Fitting a Minibinder to a Helical Face of PBPRB0676

A helix that displays leucine, methionine, isoleucine and phenylalanine among charged and amide side chains poses a double problem: a partner must cover the oily surface while accommodating the polar groups beside it. Such was the site on UPF0502 protein PBPRB0676 from Photobacterium profundum, the target for a helical minibinder of 72 residues.

Target sequence: MDINFSQNEARVIGCLLEKEVTTPDQYPLTLNALTTACNQKSNREPVMALDEATVLDTVELLKEKRLINDVSSFGSRVSKFQHRFCNTEFGSLKFTSQEFAAVCVMLLRGPQSAGEIRTRTNRLCTFSDVKEVEAMLDGLAEHAKGPYVVKLPRESGKRDCRYMHLFSGEVDVEALAAAVKSTSTAGLASANNERFAELEEDMKAMKLEIAELKELLESLTS

Starting binder sequence: SERERRENEATVREVDGLFAILDTKARQPHASGSLREQIRLRDQVEAIVPEVAAILAEFARVLREQARRAAQ

Folding the sequences together gives this model.
């Protein structure tokens, strides 16, 4: 597999995968819509502030790799973009809905535990439990056409191992394992701070959803 | 219906209460003196978040179904 995404390329592809499933009536995306999707404050790690010129440059690089194409609607001069990353008629990457969802989340957020994948893919697919997620990830890691993910060494202070996609290049698992073994009190504090930043993002998203549901409830009772 | 209204209002109160508890616990690590206590509080918060998310997902499904029926 010759795919090697930059950070911006991974973000762009992840956004196209997400919107194809979550808002299919608004897919493919215009440059403006794609830029807005890349810069969302929810479901993105890190939150980015890309301008349209940077997103367009990224799209052009992905078009050179044949991972995005332009489409035009009848009567419109505005280009729209769709992915050619997976599940295309003649492409080699074929994912189930569960595999698709996990890869999408990892492209948008980076390394994830199986529990995080289950929670963060709810709008894309269904998992019965965390064991089903782990089985799917193991299948991607042992895939006949090459590994697509890798299980990372467990970080000190974390309950579960994380997984990472390999579309941004190989991950040196042995170097990471060596680094983890040298974990100090400073390393524990840093890992803890990162975990809290992730929790704060999840709580912000939940707060917005609560407000949205309260508005819906008010409309039903007035 | 009146029953649906009461059930929805009870669910809103439950969600608000759980989120307030979660928000309070998430802020405690900045006030704690020891790293081990901060990690313990983080673990408590991580255990609660999926349960609140599940309640919210089910509530969203129920409310959206009620809204769909009302629009027919």
């Amino acid at each position: 597999m010759d795919i090697n995404f930059s950070q911006n390329e991974a973000r762009v592809i992840g956004c196209l995968l997400e919107k194809e499933v979550t808002t299919p009536d608004q897919y493919p995306l215009t440059l403006n819509a794609l830029t807005t999707a890349c810069n969302q404050k929810s479901n993105r790690e890190p939150v980015m502030a890309l301008d349209e010129a940077t997103v367009l440059d990224t799209v052009e690089l992905l078009k050179e790799k044949r991972l995005i194409n332009d489409v035009s609607s009848f009567g419109s001069r505005v280009s729209k973009f769709q992915h050619r990353f997976c599940n295309t008629e003649f492409g080699s990457l074929k994912f189930t809905s569960q595999e698709f969802a996990a890869v999408c989340v990892m492209l948008l957020r980076g390394p994830q535990s199986a529990g995080e994948i289950r929670t963060r893919t709810n709008r894309l697919c269904t998992f019965s439990d965390v064991k089903e997620v782990e089985a799917m990830l193991d299948g991607l890691a042992e895939h006949a056409k090459g590994p697509y993910v890798v299980k990372l060494p467990r970080e000190s202070g974390k309950r579960d191992c994380r997984y990472m996609h390999l579309f941004s290049g190989e991950v040196d698992v042995e170097a990471l394992a060596a680094a983890v073994k040298s974990t100090s009190t400073a390393g524990l504090a840093s890992a803890n701070n990162e975990r809290f930043a992730e929790l704060e993002e999840d709580m912000k998203a939940m707060k917005l959803e609560i407000a949205e549901l309260k508005e819906l409830l008010e409309s039903l009772t007035s | 219906s009146e029953r649906e209204r009461r059930e929805n209002e009870a669910t809103v109160r439950e969600v608000d209460g759980l989120f307030a508890i979660l928000d309070t616990k998430a802020r405690q690590p900045h006030a704690s003196g020891s790293l081990r206590e901060q990690i313990r509080l983080r673990d408590q918060v991580e255990a609660i978040v999926p349960e609140v998310a599940a309640i919210l997902a089910e509530f969203a499904r129920v409310l959206r179904e009620q809204a769909r029926r009302a629009a027919q």

All structures, and the effect of every mutation, came from computational prediction rather than measurement. Each mutant was made from the working design, the best binder up to that point, and compared with it.

The first mutant carried Arg42Lys in the binder's second helix. The starting binder could not be placed reliably on the target, so Arg42 had no assignable partners. The mutation was predicted to be neutral and was not kept. Exchanging one positive side chain for another left the placement uncertain.

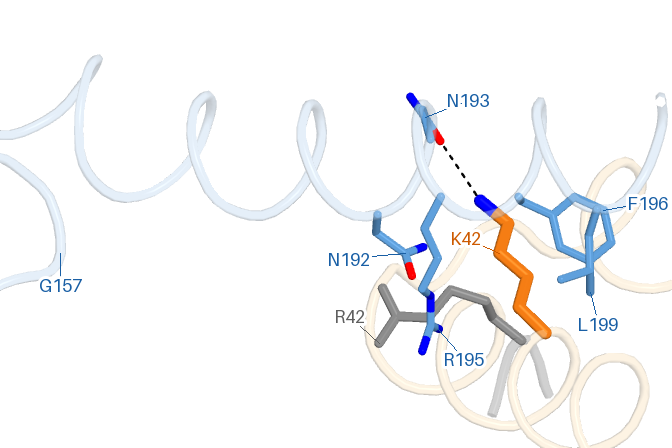
Arg42Lys is shown with the old side chain in gray, the new one in orange, and target residues including Asn192, Arg195 and Phe196 in blue. Only one of the repeated predictions is pictured each time, with dashes for its possible hydrogen bonds; the description keeps to bonds found in a majority of the models.

Gln38Lys put a positive charge in place of an amide on the same helix, again with no known partners. This too was predicted to be neutral. No definite binding mode emerged, and the starting sequence remained the working design.

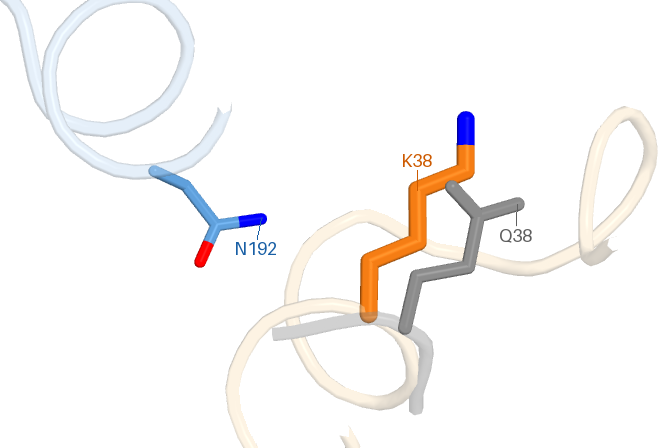
Gln38Lys appears beside target Asn192, with the old binder overlaid on the new pose.

Ile39Glu/Arg42Lys combined the lysine substitution with an acid in place of a hydrophobic residue, at positions whose contacts were undefined. The pair was predicted to be neutral and was dropped, the binder's position being still unresolved.

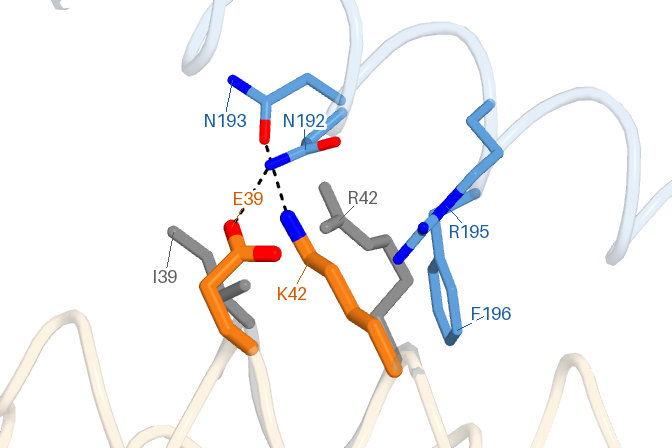
Ile39Glu/Arg42Lys is overlaid near target Asn192, Asn193, Arg195 and Phe196.

Ala26Ile/Glu46Gln enlarged a side chain on the first helix and removed a charge from the second. Neither original residue had an established partner. The prediction was neutral, with no trustworthy arrangement of the chains, so neither mutation was retained.

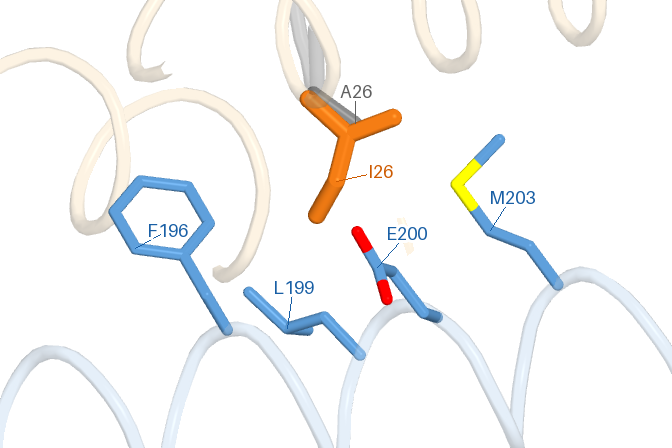
Ala26Ile is overlaid among target Phe196, Leu199, Glu200 and Met203.

Gln66Met replaced an amide of unknown contacts near the binder's C terminus with a flexible nonpolar chain. It was predicted to be neutral and was set aside. The added hydrophobic surface did not settle the binder on the target.

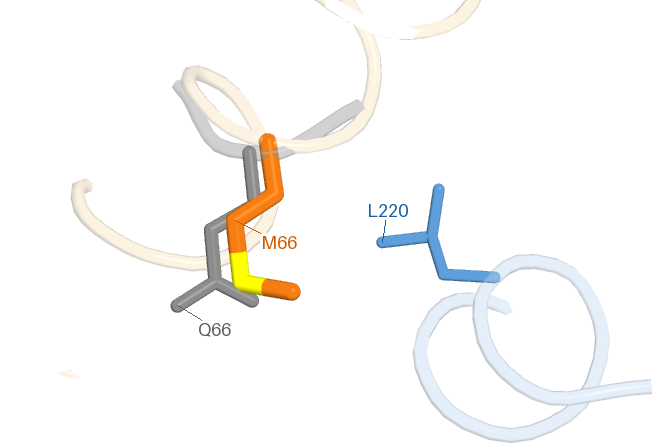
Gln66Met is overlaid next to target Leu220.

Glu37Arg/Ala67Arg placed arginines toward opposite ends of the second helix, where no contacts could be assigned. The predicted effect was neutral. A more positive binder was no easier to place, and the working design stayed unchanged.

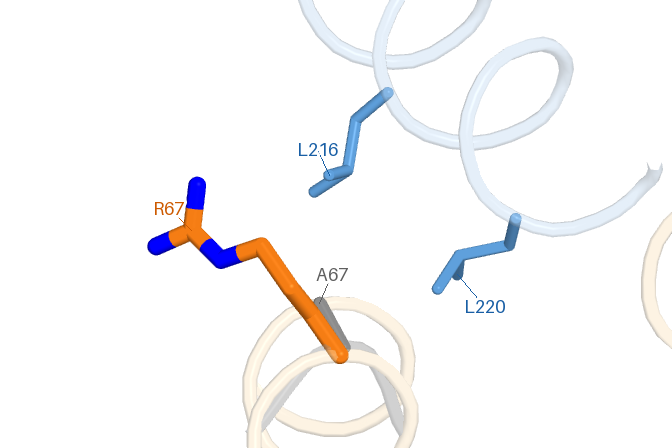
Ala67Arg is overlaid near target Leu216 and Leu220.

Pro29Tyr/Glu37Arg paired one of those arginines with an aromatic residue at the end of the first helix, neither position having defined partners. This mutant was predicted to be strongly beneficial and became the working design. The binder now took up a definite position, with Tyr29 hydrogen bonded to target Asn192 and Asn193, including the Asn192 backbone, and resting against Asn192 and Phe196. Arg37 made no consistent target contact and had not helped in the preceding mutant. The new ring, or relief of proline's backbone constraint, was therefore the likelier cause, although Pro29Tyr was never tested alone.

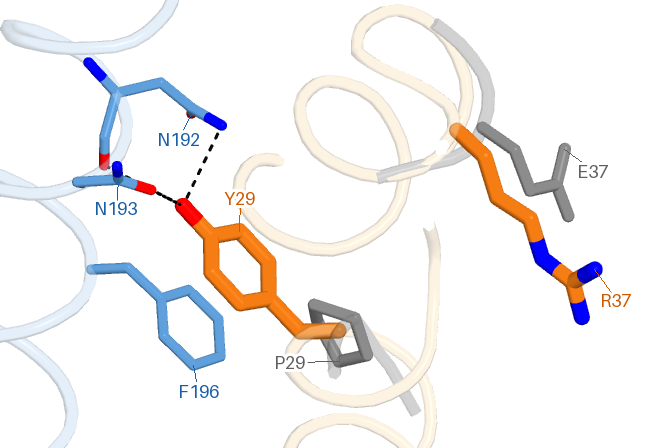
Pro29Tyr/Glu37Arg is shown with target Asn192, Asn193 and Phe196.

Asn8Trp/Val49Ile enlarged two binder residues that lay against target Leu217 and Met206, respectively. The combination was predicted to be neutral and was not adopted. Trp8 still met Leu217, while Ile49 reached target Leu199 and Met203 as well as Met206. Other contacts came and went, so the gains may have been offset elsewhere.

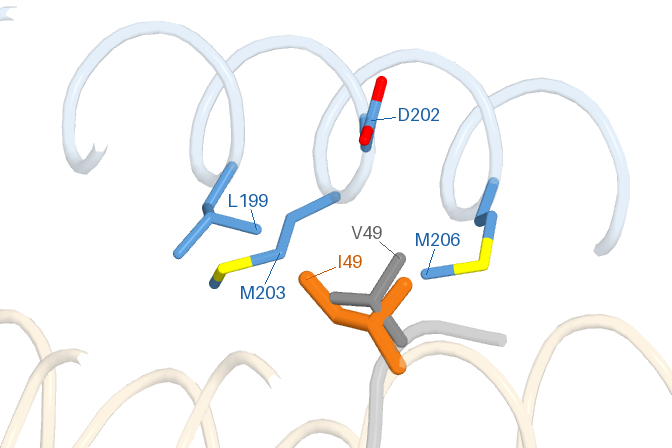
Val49Ile is shown among target Leu199, Asp202, Met203 and Met206.

Arg42Lys was then made in the new background, where Arg42 hydrogen bonded to target Asn192 and leaned on Arg195 and Phe196. It was predicted to be slightly beneficial and was carried forward. Lys42 gave up the hydrogen bond but lay against all three residues and Leu199 too. Its slimmer chain may have fitted this partly nonpolar surface better than a broad guanidinium group. The same mutation had shown no effect before the binder had a defined interface.

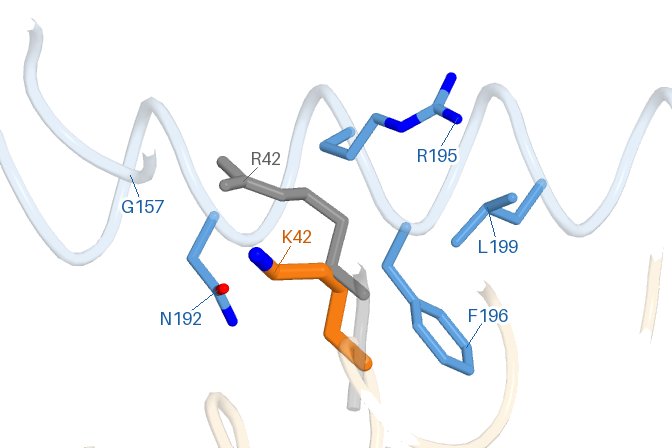
Arg42Lys is shown with target Gly157, Asn192, Arg195, Phe196 and Leu199.

Tyr29Phe removed the hydroxyl from a residue that hydrogen bonded to target Asn192 and Asn193 and touched Phe196. The change was predicted to be neutral, and tyrosine stayed. Phe29 contacted Asn193 and Phe196 without those bonds, while binder Arg36 picked up target Gly169 and Glu170. The ring probably mattered more than the hydroxyl, since exposed hydrogen bonds often just replace bonds to water.

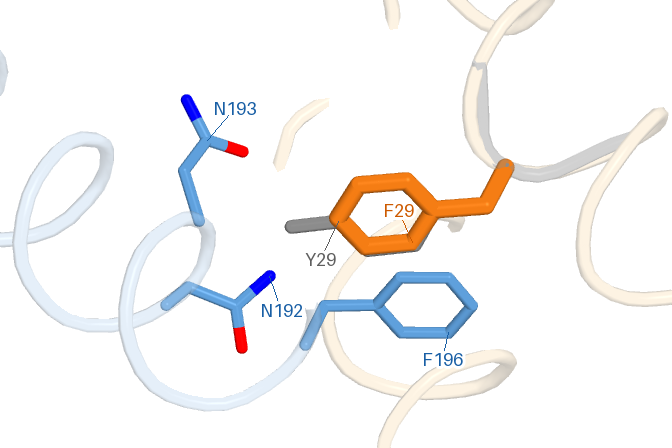
Tyr29Phe is overlaid beside target Asn192, Asn193 and Phe196.

Gln38Ser/Leu63Ile shortened a glutamine that only grazed target Asn192 and Asn193, and reshaped a leucine seated against target Leu213, Leu216 and Leu217. Together they were predicted to be neutral, and neither was kept. Ser38 brushed Asn192, and Ile63 held Leu213 and Leu216 but lost Leu217. The leucine patch apparently tolerated a modest change of aliphatic shape.

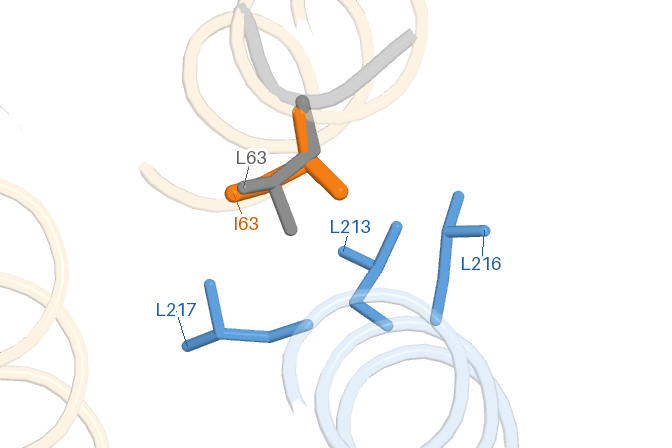
Leu63Ile is overlaid against target Leu213, Leu216 and Leu217.

Tyr29Phe/Ile39Glu altered the tyrosine bonded to the target's asparagine pair, along with an isoleucine in marginal contact with Asn192. The prediction was again neutral, leaving the working design as it was. Phe29 lay against target Asn192 and Phe196, and Glu39 remained peripheral, where its charge could presumably stay hydrated.

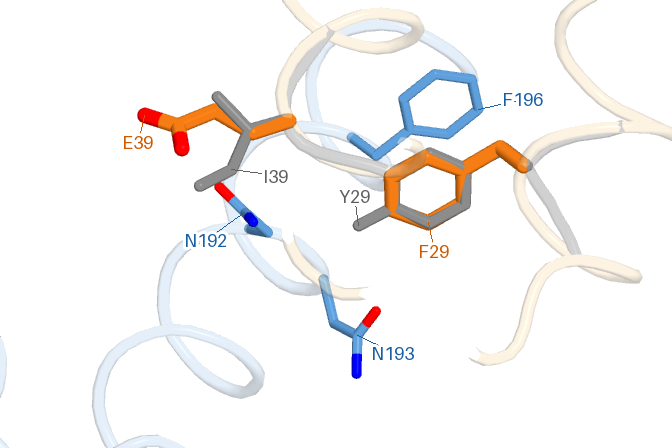
Tyr29Phe/Ile39Glu is overlaid near target Asn192, Asn193 and Phe196.

Asn8Leu/Phe19Asp changed the asparagine beside target Leu217 and a phenylalanine that covered target Met206, Lys207 and Ile210. The mutant was predicted to be deleterious, though with some doubt, and was discarded. Leu8 kept the Leu217 contact. Asp19 formed a salt bridge with Lys207 and still touched Ile210, but no longer reached Met206, and binder Val49, Leu56 and Phe59 each lost packing. An ion pair may have been poor compensation for a buried ring, but the two mutations were not separated.

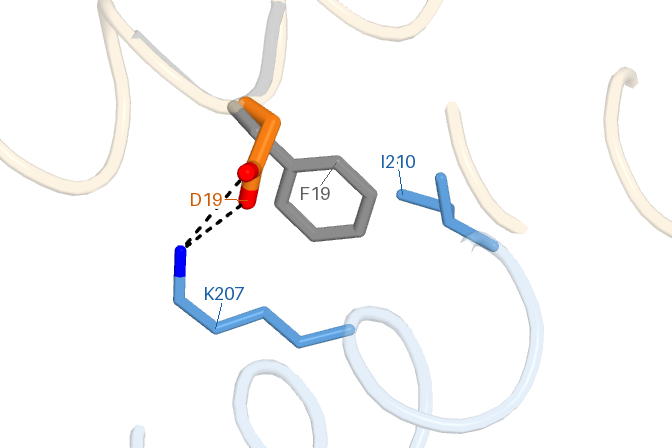
Phe19Asp is overlaid beside target Lys207 and Ile210.

Leu22Ile/Leu41Thr replaced one leucine that rested on target Met203 and another that scarcely reached Phe196. The pair was predicted to be strongly deleterious and was rejected. The binder could no longer be positioned reliably, a larger effect than these modest contacts explained. Isoleucine and threonine both branch at the beta carbon and favor helices less than leucine does, so either or both may have disturbed the binder's own structure.

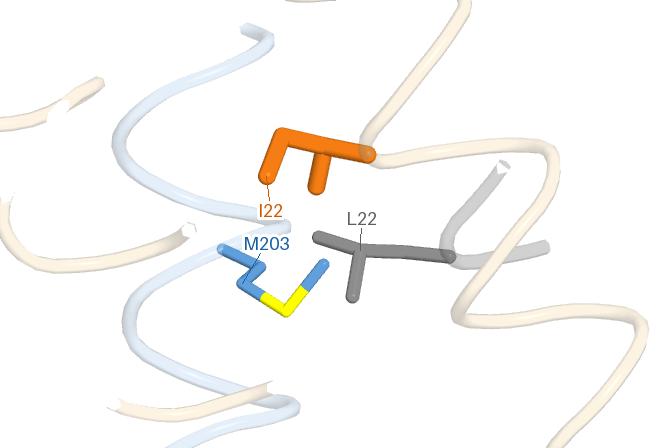
Leu22Ile is overlaid next to target Met203.

Phe19Trp/Leu63Phe enlarged the ring over target Met206, Lys207 and Ile210, and the leucine against target Leu213, Leu216 and Leu217. Predicted to be deleterious, the mutant was not retained. Trp19 hydrogen bonded to the backbone of target Met203 but lost Met206, while Phe63 exchanged Leu213 for Leu220. The salt bridge from binder Asp23 to target Lys207 disappeared, as did the contacts of binder Phe59 with Ile210 and Ala60 with Leu213. Extra bulk at either position may have displaced neighboring side chains from the target.

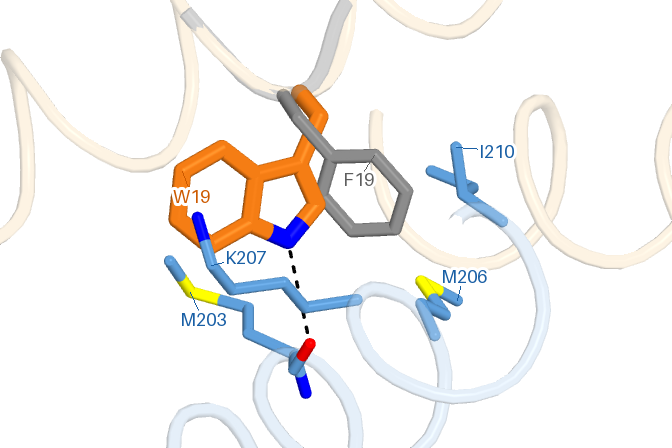
Phe19Trp is overlaid among target Met203, Met206, Lys207 and Ile210.

Val52Tyr put a large aromatic group in place of a small side chain touching target Met206. This single mutation was predicted to be deleterious, so valine stayed. Tyr52 reached both Met206 and Ile210, but binder Phe19 lost Met206, Phe59 lost Ile210, and Asp23 lost its salt bridge to target Lys207. The tyrosine seemed to compete for surface that its neighbors already covered.

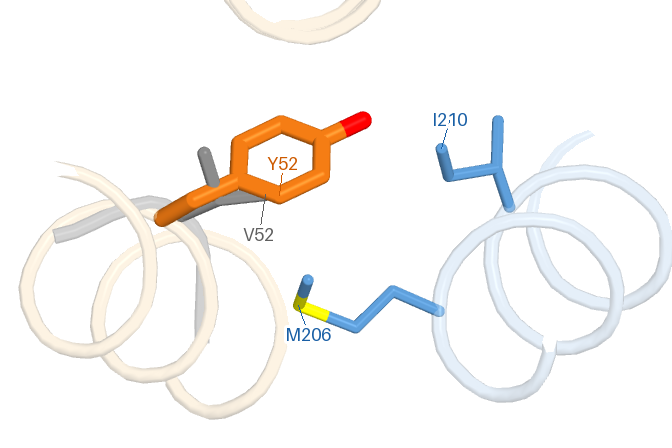
Val52Tyr is overlaid against target Met206 and Ile210.

Gln38Lys/Pro50Leu changed the glutamine at the fringe of target Asn192 and Asn193, and a proline within the second helix that had no persistent target contact. The mutant was predicted to be beneficial and became the working design. Lys38 hydrogen bonded through its own backbone to Asn192, whereas Leu50 found no regular partner on the target. Proline lacks the amide hydrogen needed for helical hydrogen bonding, so its removal may have improved the helix. The credit could not be divided, because Gln38Lys had been tested alone only before the binder had a definite position.

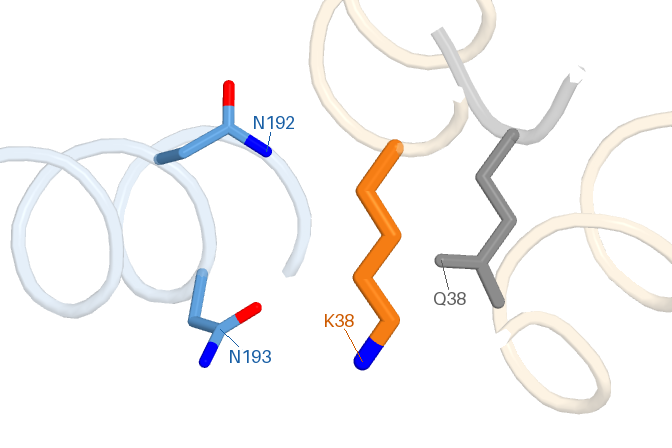
Gln38Lys is shown beside target Asn192 and Asn193.

Lys42Leu removed the charge from a side chain lying across target Asn192, Arg195, Phe196 and Leu199. It was predicted to be slightly deleterious, and lysine was retained. Leu42 kept all these partners except Asn192. Elsewhere, despite some new polar contacts, binder Lys38 lost its bond to Asn192 and Phe19 lost target Ile210. Of the three residues compared at position 42, only lysine spanned both Asn192 and Leu199, which may account for its small advantage.

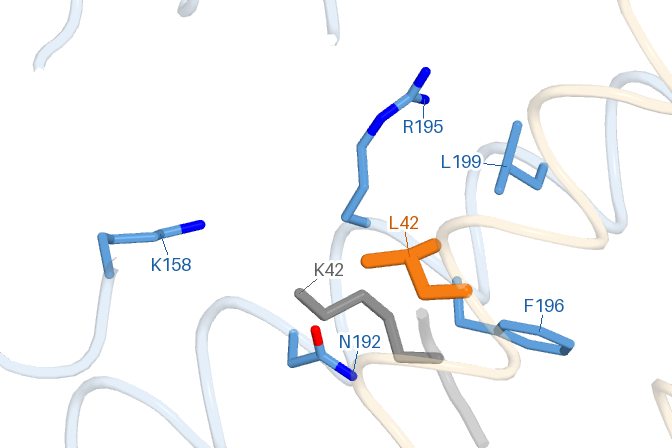
Lys42Leu is shown with target Lys158, Asn192, Arg195, Phe196 and Leu199.

The best design overall carried Pro29Tyr/Glu37Arg/Gln38Lys/Arg42Lys/Pro50Leu. Together these mutations were predicted to be strongly beneficial relative to the start, and the interface was modelled with confidence.

Final binder sequence: SERERRENEATVREVDGLFAILDTKARQYHASGSLRRKIRLKDQVEAIVLEVAAILAEFARVLREQARRAAQ

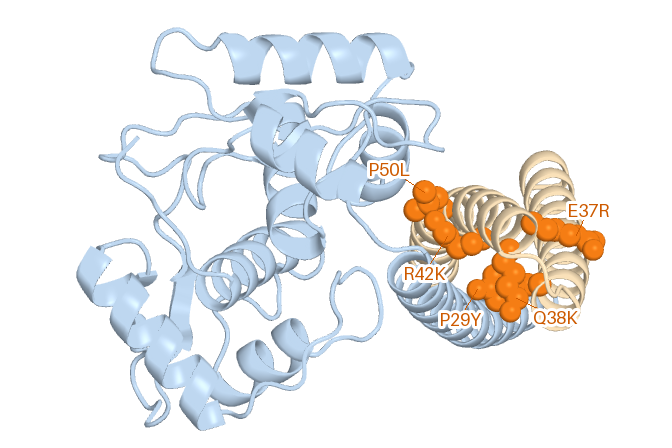
The final complex is shown with the target in pale blue, the binder in pale orange, and side chains that differ from the start as orange spheres.

The predictions favored a binder that laid two helices along the target's nonpolar stripe. Binder Phe19, Leu22, Val49, Val52 and Leu56 covered the region around target Met203 and Met206, while Val15, Phe59, Ala60 and Leu63 continued the cover from Ile210 to Leu217. Acidic residues bordered this core, with binder Asp16, Asp23 and Glu46 pairing with target Lys214, Lys207 and Arg195, respectively. Near target Asn192 and Phe196, the preference was for an aromatic ring at binder position 29, either tyrosine or phenylalanine, and narrowly for lysine at 42. Lysine at 38 and leucine in place of proline at 50 were favored as a pair.

The predictions disfavored tyrosine at binder position 52, larger rings at 19 and 63 together, and especially beta-branched residues at 22 and 41 together. Aspartate at 19, tested alongside leucine at 8, was probably also unfavorable. Across these mutants, a new hydrogen bond or salt bridge brought no predicted benefit when the existing hydrophobic packing was lost with it.